# Reading an antibody interface with a PadR family regulator

The starting design is an antibody Fv modelled against a bacterial PadR family transcriptional regulator. Everything said here about structures and binding outcomes is computed, not measured.

Target: MDNKVLRKLFLGFIQIHILHHAKEEEIYGTWMLEELREHGYEISAGTLYPILHSMEKDKLLDKKEVNVDGKIRKYYSITNKGESVLNEARAKAYELFKEIN

Starting design: VH: QVQLVQSGAEVKKPGASVKVSCKASGYTFGYPRMNWVRQAPRQGLEWMGMILFYFGKTRYAQKFKDRVTMTRDTSTSTVYMELSSLRSEDTAVYYCARGDDKHPPSLALFYWGQGTLVTVSS VL: DIVMTQTPLSLSVTPGQPASISCRSSESLLEFFGKTKLYWYLHKPGQPPQLLIYLVSKRASGVPDRFSGSGSGTDFTLKISRVEAEDVGVYYCMQSVQLLNTFGGGTKVEIK

Folding the sequences together gives this model.
């Protein structure tokens, strides 16, 4: 069993999950960690948070830093570019699902 | 505990506008979406729209999109729903409602304000 | 907009007997990634609405286990295994597909 291939694939799926939830909600790191773990993804904060940062740098997400009860929290919301990527990714995921099922 | 406290009842004339407030407290404001739902007398529940608290993005039901504006004030943890060009059929109880701060986000409306009666009469 | 149709419009139930409420959507509520965004609320006189069931079948905190939800696609059911006096009110289904919510027309439950 090749867990390395699945890990690379799951890292790609995780970004689609992030875009999906950032369209529906204003998300933040620990919230997204819990969501992904409930879908069975084994992901650490040390892996997820750089992905969020990279997606913000790539302009797929907007970021706001907010003081919540004395702590700074980073919220993310989807951009227009992020929605375009999400739509293309969903179309490809649907095509794949149909072909292999 | 999460509490949603709405502004008091209002009486308006047709053609006027009303602005209802909803203040959140209870330190679970990490779940930033706020929804507005109304119920006219002898009618069912009707979803009006929602606002994302920190980015201010809105989505409105098609029926209301030309007359409703939702805004927020992050410094007071308050959201607002303004309905313009009021008609008698806009007489209703207006509720704010939000989800639980637990993930996963289910889009369910767990917490509800007490409701605000708006009466539109000539 | 997705139209949600509830039947019956009202229900008169002998205490202790079961009740069943149907909710039908004009389009499938199944999203490609598996969540079916269907919810049930109870609106008792003089109170704000309260959540009973989320994501078709999950009971909200504090909701008795005599309430159960089921269904898929376009057809959904709320069942009350034994109706009690405190269950009186109007029941609503709601869908949340594409971040645009619509409620069903409501089902009034009364005790006979």

Numbering is sequential along each chain. Heavy-chain CDR-H2 sits against target Glu26 and the neighbouring strands, CDR-H1 meets the acidic Glu24–Glu26 stretch, and CDR-H3 reaches the helix bearing target Trp31, Glu34 and Glu38. Light-chain Lys37 forms a salt bridge with target Glu24.

Each mutant is built from and compared with the template, the best design so far.

## Around the acidic loop

Heavy-chain Gly30 grazes target Tyr28, Arg73 and Tyr75, Tyr31 hydrogen-bonds to target Glu25, Phe55 covers the strands, and Arg59 brushes target Lys23. Are heavy-chain G30V, Y31T, F55L and R59K favourable together?

Prediction: No, strongly unfavourable. No reliable binding arrangement emerges, and no single substitution can be blamed.

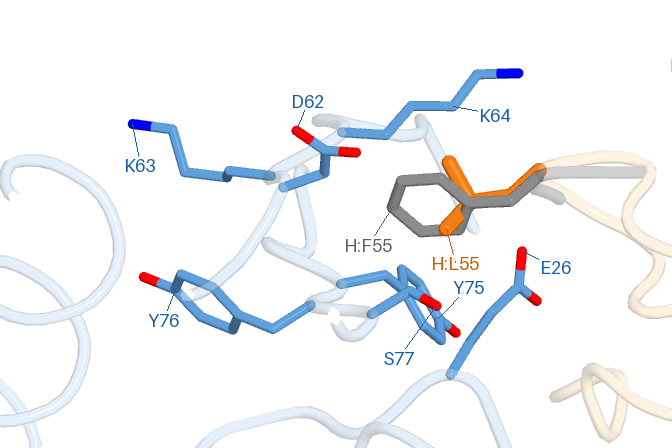
Heavy-chain F55L, old side chain gray and new orange, with target Glu26, Asp62–Lys64 and Tyr75–Ser77 in blue. These views use one predicted model apiece and draw its polar contacts as dashes; only those that persist from model to model count as bonds in the text.

Heavy-chain Leu52 rests on target Glu26, and light-chain Phe32 on target Ala93 and Tyr94. Would heavy-chain L52H with light-chain F32G make binding worse or better?

Prediction: Far worse. The binder cannot be placed with confidence. Crowding by histidine or loss of the aromatic ring could be responsible.

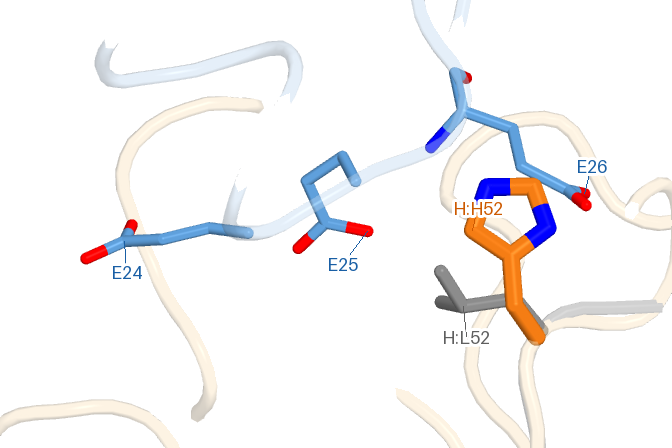
Heavy-chain L52H, overlaid on the template's pose, with target Glu24–Glu26.

Heavy-chain His103 lies against target Trp31 and Glu34. Will the target be bound less tightly after H103F?

Prediction: No, about equally tightly. Phenylalanine finds no lasting contact, suggesting that histidine's packing contributes little. The template stays.

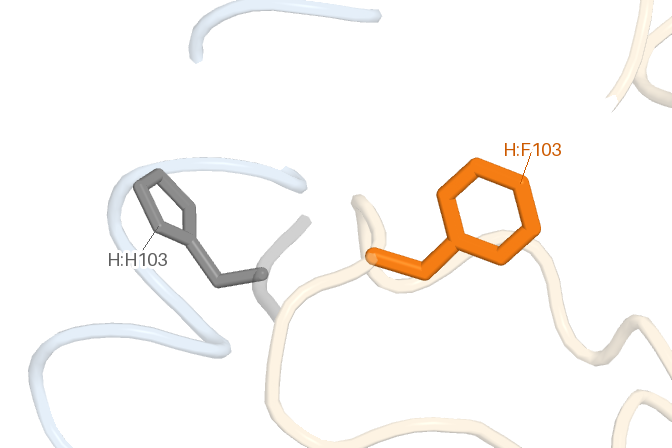
Heavy-chain H103F, the template overlaid on the new pose, with no target residue near enough to draw.

Heavy-chain Phe55 covers the strands, His103 and Pro105 both touch target Trp31, and light-chain Lys35 has no consistent partner. True or false: heavy-chain F55S, H103T and P105Y with light-chain K35R strengthen binding?

Prediction: False; binding weakens. Light-chain Arg35 gains salt bridges to target Glu35 and Glu38, but heavy-chain Ser55 holds only target Glu26. Lost strand packing may outweigh the gains, though this mutant does not isolate it.

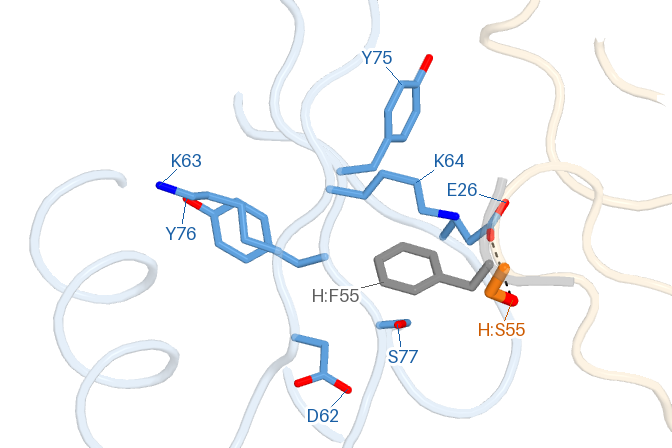
Heavy-chain F55S with target Glu26, Asp62–Lys64 and Tyr75–Ser77.

## CDR-H2 and its neighbours

Heavy-chain Phe55 packs against target Glu26, Asp62–Lys64 and Tyr75–Ser77, and its backbone hydrogen-bonds to that glutamate. Judge F55E alone: does binding drop?

Prediction: Yes, it drops. Glutamate keeps the backbone bond and bonds to target Ser77, which heavy-chain Lys57 releases. The likely costs are lost packing and a negative charge beside target Glu26.

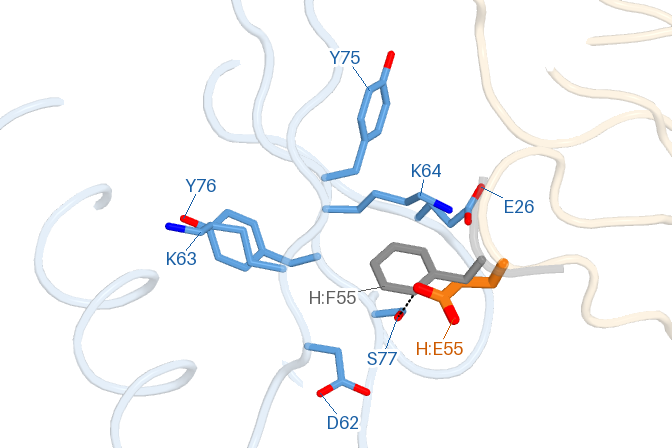
Heavy-chain F55E with target Glu26, Asp62–Lys64 and Tyr75–Ser77.

Heavy-chain Pro32 and Leu52 both lean on target Glu26. Is P32N with L52D a favourable change?

Prediction: No, highly unfavourable. No dependable pose forms. Aspartate may repel target Glu26, while removing proline may loosen CDR-H1.

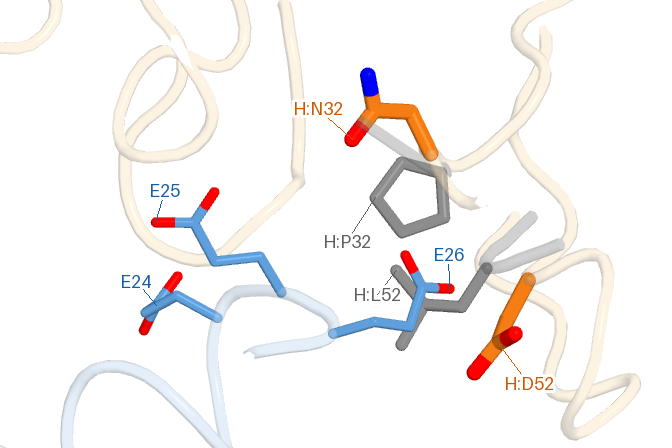
Heavy-chain L52D and P32N with target Glu24–Glu26.

Heavy-chain Phe55 spans target Glu26 and the strands. Hypothetically, would F55D make binding worse or better?

Prediction: Much worse. The complex has no convincing arrangement, plausibly because aspartate brings like charge to target Glu26 and offers even less packing surface than glutamate.

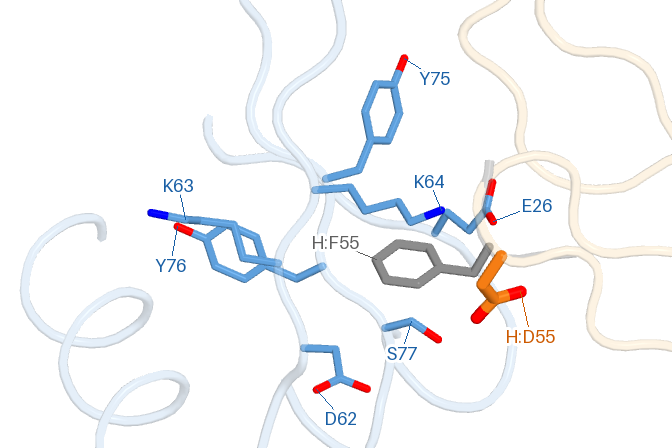
Heavy-chain F55D, overlaid on the template's pose, with target Glu26, Asp62–Lys64 and Tyr75–Ser77.

Heavy-chain His103 touches target Trp31 and Glu34. Will the target be held less tightly after H103Y?

Prediction: No, about as tightly. Tyrosine makes no persistent contact, again suggesting a tolerant position. The template is unchanged.

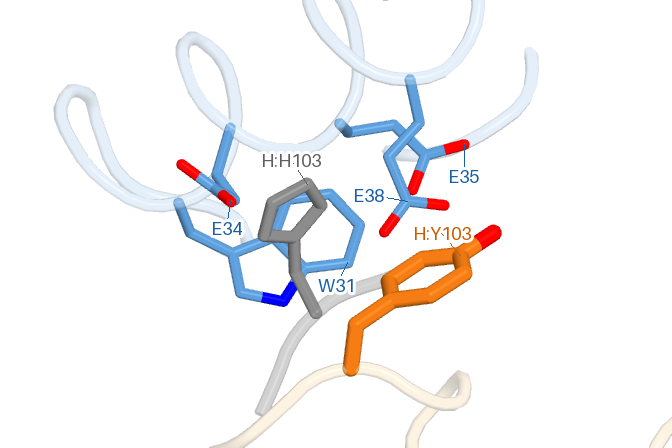
Heavy-chain H103Y with target Trp31, Glu34, Glu35 and Glu38.

Heavy-chain Leu52 presses against target Glu26. True or false: L52G strengthens binding?

Prediction: True, binding improves, and this mutant becomes the template. Glycine only grazes target Glu26, while heavy-chain Phe29 gains packing against target Tyr75 and heavy-chain Arg33 bonds to the backbone of target Lys23. Removing bulk may let the surrounding loops settle.

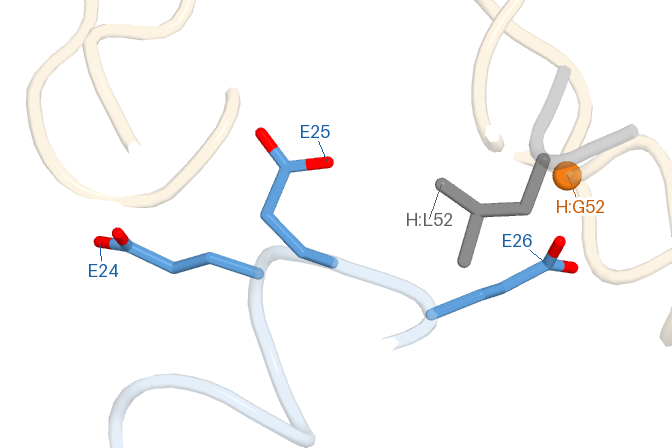
Heavy-chain L52G with target Glu24–Glu26.

## CDR-H1 and the strands

Heavy-chain Tyr31 rests on target Glu25. Judge Y31N: does binding drop?

Prediction: No, it holds roughly steady. Asparagine has no stable partner, so the ring appears dispensable. The template keeps tyrosine.

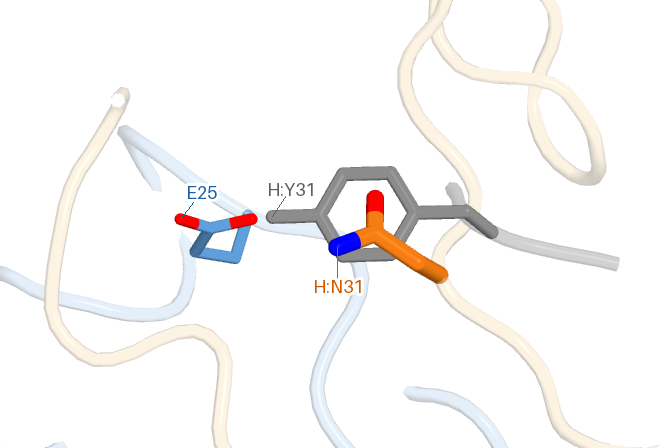
Heavy-chain Y31N with target Glu25.

Heavy-chain Tyr54 lies on target Val66 and Tyr75, with backbone bonds to target Glu26 and Lys64. Is Y54R favourable?

Prediction: No, unfavourable. Arginine retains those contacts, but heavy-chain Phe29 leaves target Val68 and Tyr75, and heavy-chain Lys57 loses its bond to target Ser77. A flexible, charged side chain probably seats less well on this hydrophobic patch.

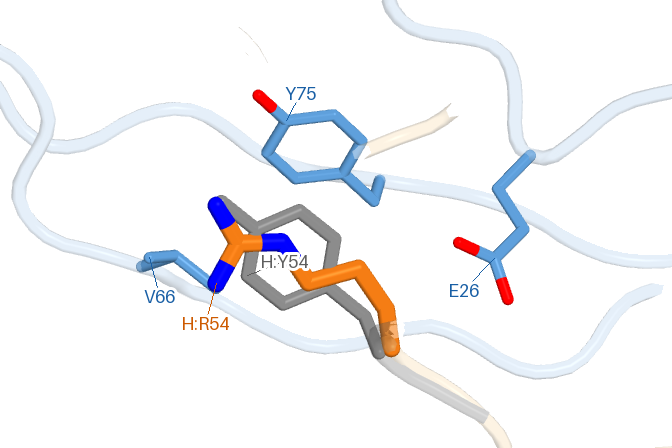
Heavy-chain Y54R with target Glu26, Val66 and Tyr75.

Heavy-chain Arg33 bonds to the backbone of target Lys23 and Glu24, and heavy-chain Pro105 now touches target His21. Would R33Q with P105G make binding worse or better?

Prediction: Better, and both enter the template. Heavy-chain Gln33 packs against target Glu25, Gly105 makes only glancing contacts, and Arg59 gains a bond to the backbone of target Glu24. Smaller residues may ease the fit, but their contributions cannot be separated.

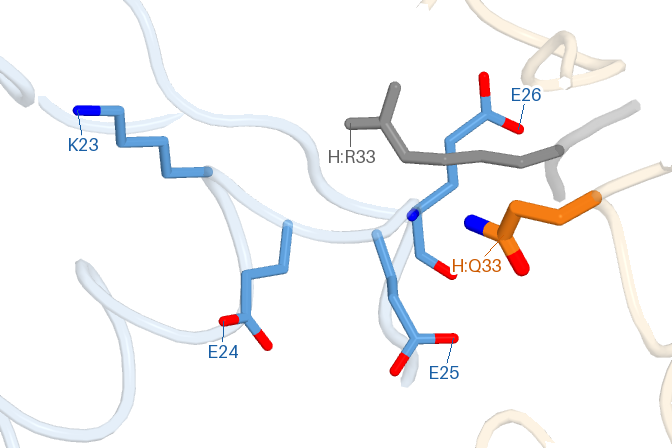
Heavy-chain R33Q with target Lys23–Glu26.

Heavy-chain Phe29 brushes target Val68, Tyr31 and Leu107 contact target Glu25, and Tyr54 covers target Val66 and Tyr75. Will binding be less tight after heavy-chain F29Y, Y31N, Y54F and L107M?

Prediction: No, about equally tight, so the template stays. Heavy-chain Tyr29 gains a backbone bond to target Tyr75 as contacts with target Glu25 fade. Heavy-chain Phe54 preserves tyrosine's contacts, suggesting that the ring matters more than the hydroxyl.

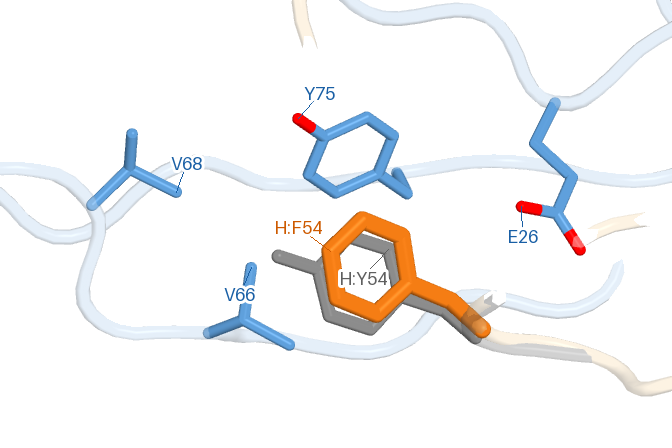
Heavy-chain Y54F with target Glu26, Val66, Val68 and Tyr75.

Heavy-chain Pro32 meets target Glu26 and Tyr75, while heavy-chain Gly52 skims the same glutamate. True or false: P32D with G52D strengthens binding?

Prediction: False; binding gets far weaker. No trustworthy pose remains, probably because two added carboxylates face an acidic loop.

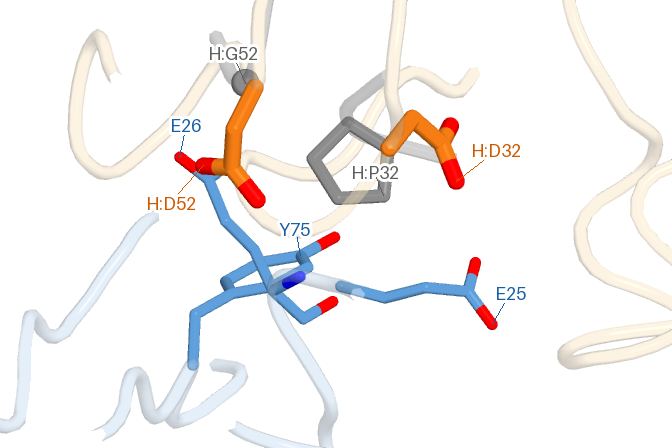
Heavy-chain P32D and G52D, overlaid on the template's pose, with target Glu25, Glu26 and Tyr75.

## From the strands to the helices

Heavy-chain Gly30 makes a backbone bond to target Tyr75, and light-chain Phe33 touches target Ile16 and His17. Judge heavy-chain G30L with light-chain F33E: does binding drop?

Prediction: No, it stays about level, and neither is kept. Leucine adds packing against target Val68 and Arg73, and glutamate bonds to target His17, His21 and His39. Like charge near target Glu35 and a lost salt bridge to target Glu38 may offset these gains.

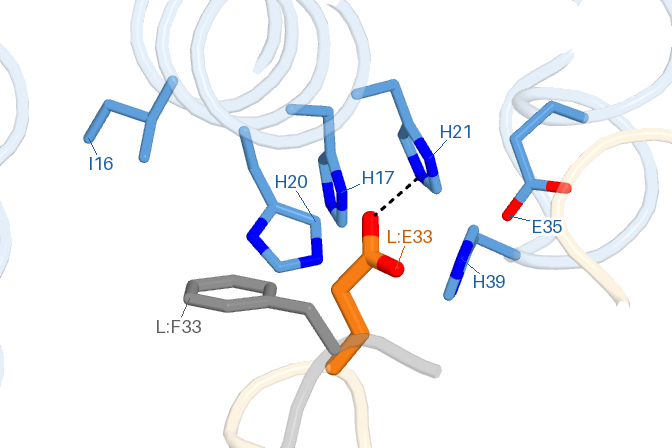
Light-chain F33E with target Ile16, His17, His20, His21, Glu35 and His39.

Heavy-chain Phe55 covers the strands, while Gly105 grazes target Glu25, Trp31 and Glu35. Is heavy-chain F55V with G105N favourable?

Prediction: No, strongly unfavourable. Asparagine bonds to target Glu35 and Glu38, but valine reaches only target Glu26 and Ser77, and neighbouring CDR-H2 residues lose hydrogen bonds. The missing ring is a likely cause, though asparagine may contribute.

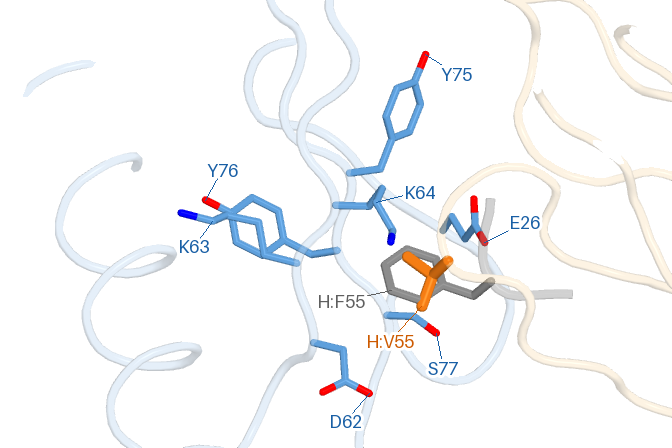
Heavy-chain F55V with target Glu26, Asp62–Lys64 and Tyr75–Ser77.

Heavy-chain Ser106 has no regular contact with the target. Would S106T make binding worse or better?

Prediction: Neither, and the template stands. Threonine also finds no partner, so its extra methyl group probably matters little.

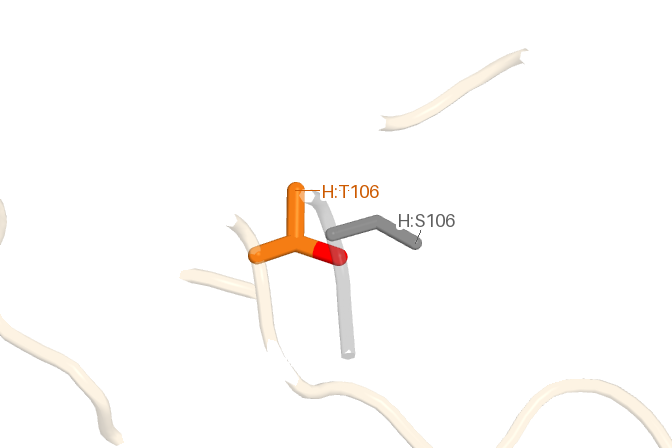
Heavy-chain S106T, with no target residue near enough to draw.

Heavy-chain Phe29 brushes target Val68, Tyr31 bonds to target Glu25, and Pro104 rests on target Trp31 and Glu34. Light-chain Glu31 sits near the like-charged target Glu24. Will binding be less tight after heavy-chain F29Y, Y31N and P104R with light-chain E31D?

Prediction: No, tighter, and all four are carried forward. Arginine keeps proline's packing and adds salt bridges to target Glu34, Glu35 and Glu38. The tyrosine and asparagine touch only lightly, and the aspartate still faces like charge. Charge pairing by arginine is therefore the likeliest explanation, although no mutant isolates it.

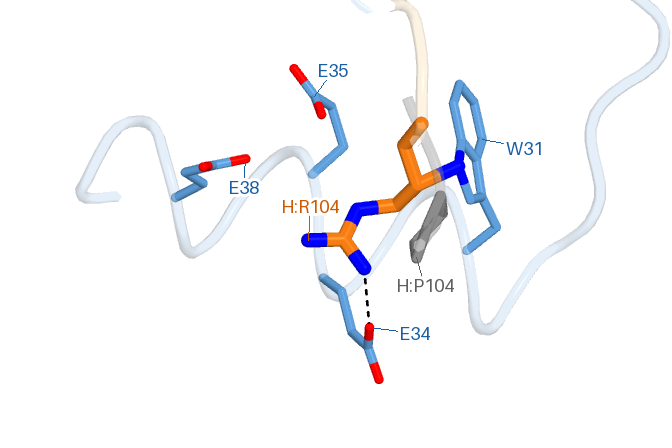
Heavy-chain P104R with target Trp31, Glu34, Glu35 and Glu38.

## The whole interface

The best design carries heavy-chain F29Y, Y31N, R33Q, L52G, P104R and P105G with light-chain E31D. It is predicted to bind far better than the starting design, with a confidently modelled interface.

Final design: VH: QVQLVQSGAEVKKPGASVKVSCKASGYTYGNPQMNWVRQAPRQGLEWMGMIGFYFGKTRYAQKFKDRVTMTRDTSTSTVYMELSSLRSEDTAVYYCARGDDKHRGSLALFYWGQGTLVTVSS VL: DIVMTQTPLSLSVTPGQPASISCRSSESLLDFFGKTKLYWYLHKPGQPPQLLIYLVSKRASGVPDRFSGSGSGTDFTLKISRVEAEDVGVYYCMQSVQLLNTFGGGTKVEIK

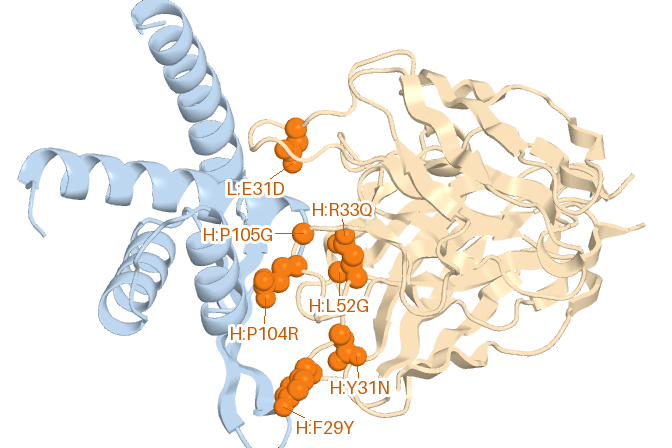
The final complex, target pale blue and binder pale orange, with side chains that differ from the start as orange spheres.

The predictions favour an aromatic CDR-H2 on the target's strands: phenylalanine at heavy-chain 55, a ring at 54, backbone bonds to target Glu26, and heavy-chain Lys57 bonding to target Ser77 and Ile78. They also favour glycine at heavy-chain 52 and, as a pair, glutamine at 33 and glycine at 105.

Positive side chains appear to suit the acidic helices, where heavy-chain Arg104 and light-chain Lys35 and Lys37 form salt bridges. Light-chain Phe32 and Phe33 add aromatic packing. Heavy-chain 31, 103 and 106 tolerate the single substitutions tried.

The predictions argue against replacing the ring at heavy-chain 55 with anything smaller or acidic, putting arginine at 54, or bringing negative charge toward target Glu26 from heavy-chain 32 and 52.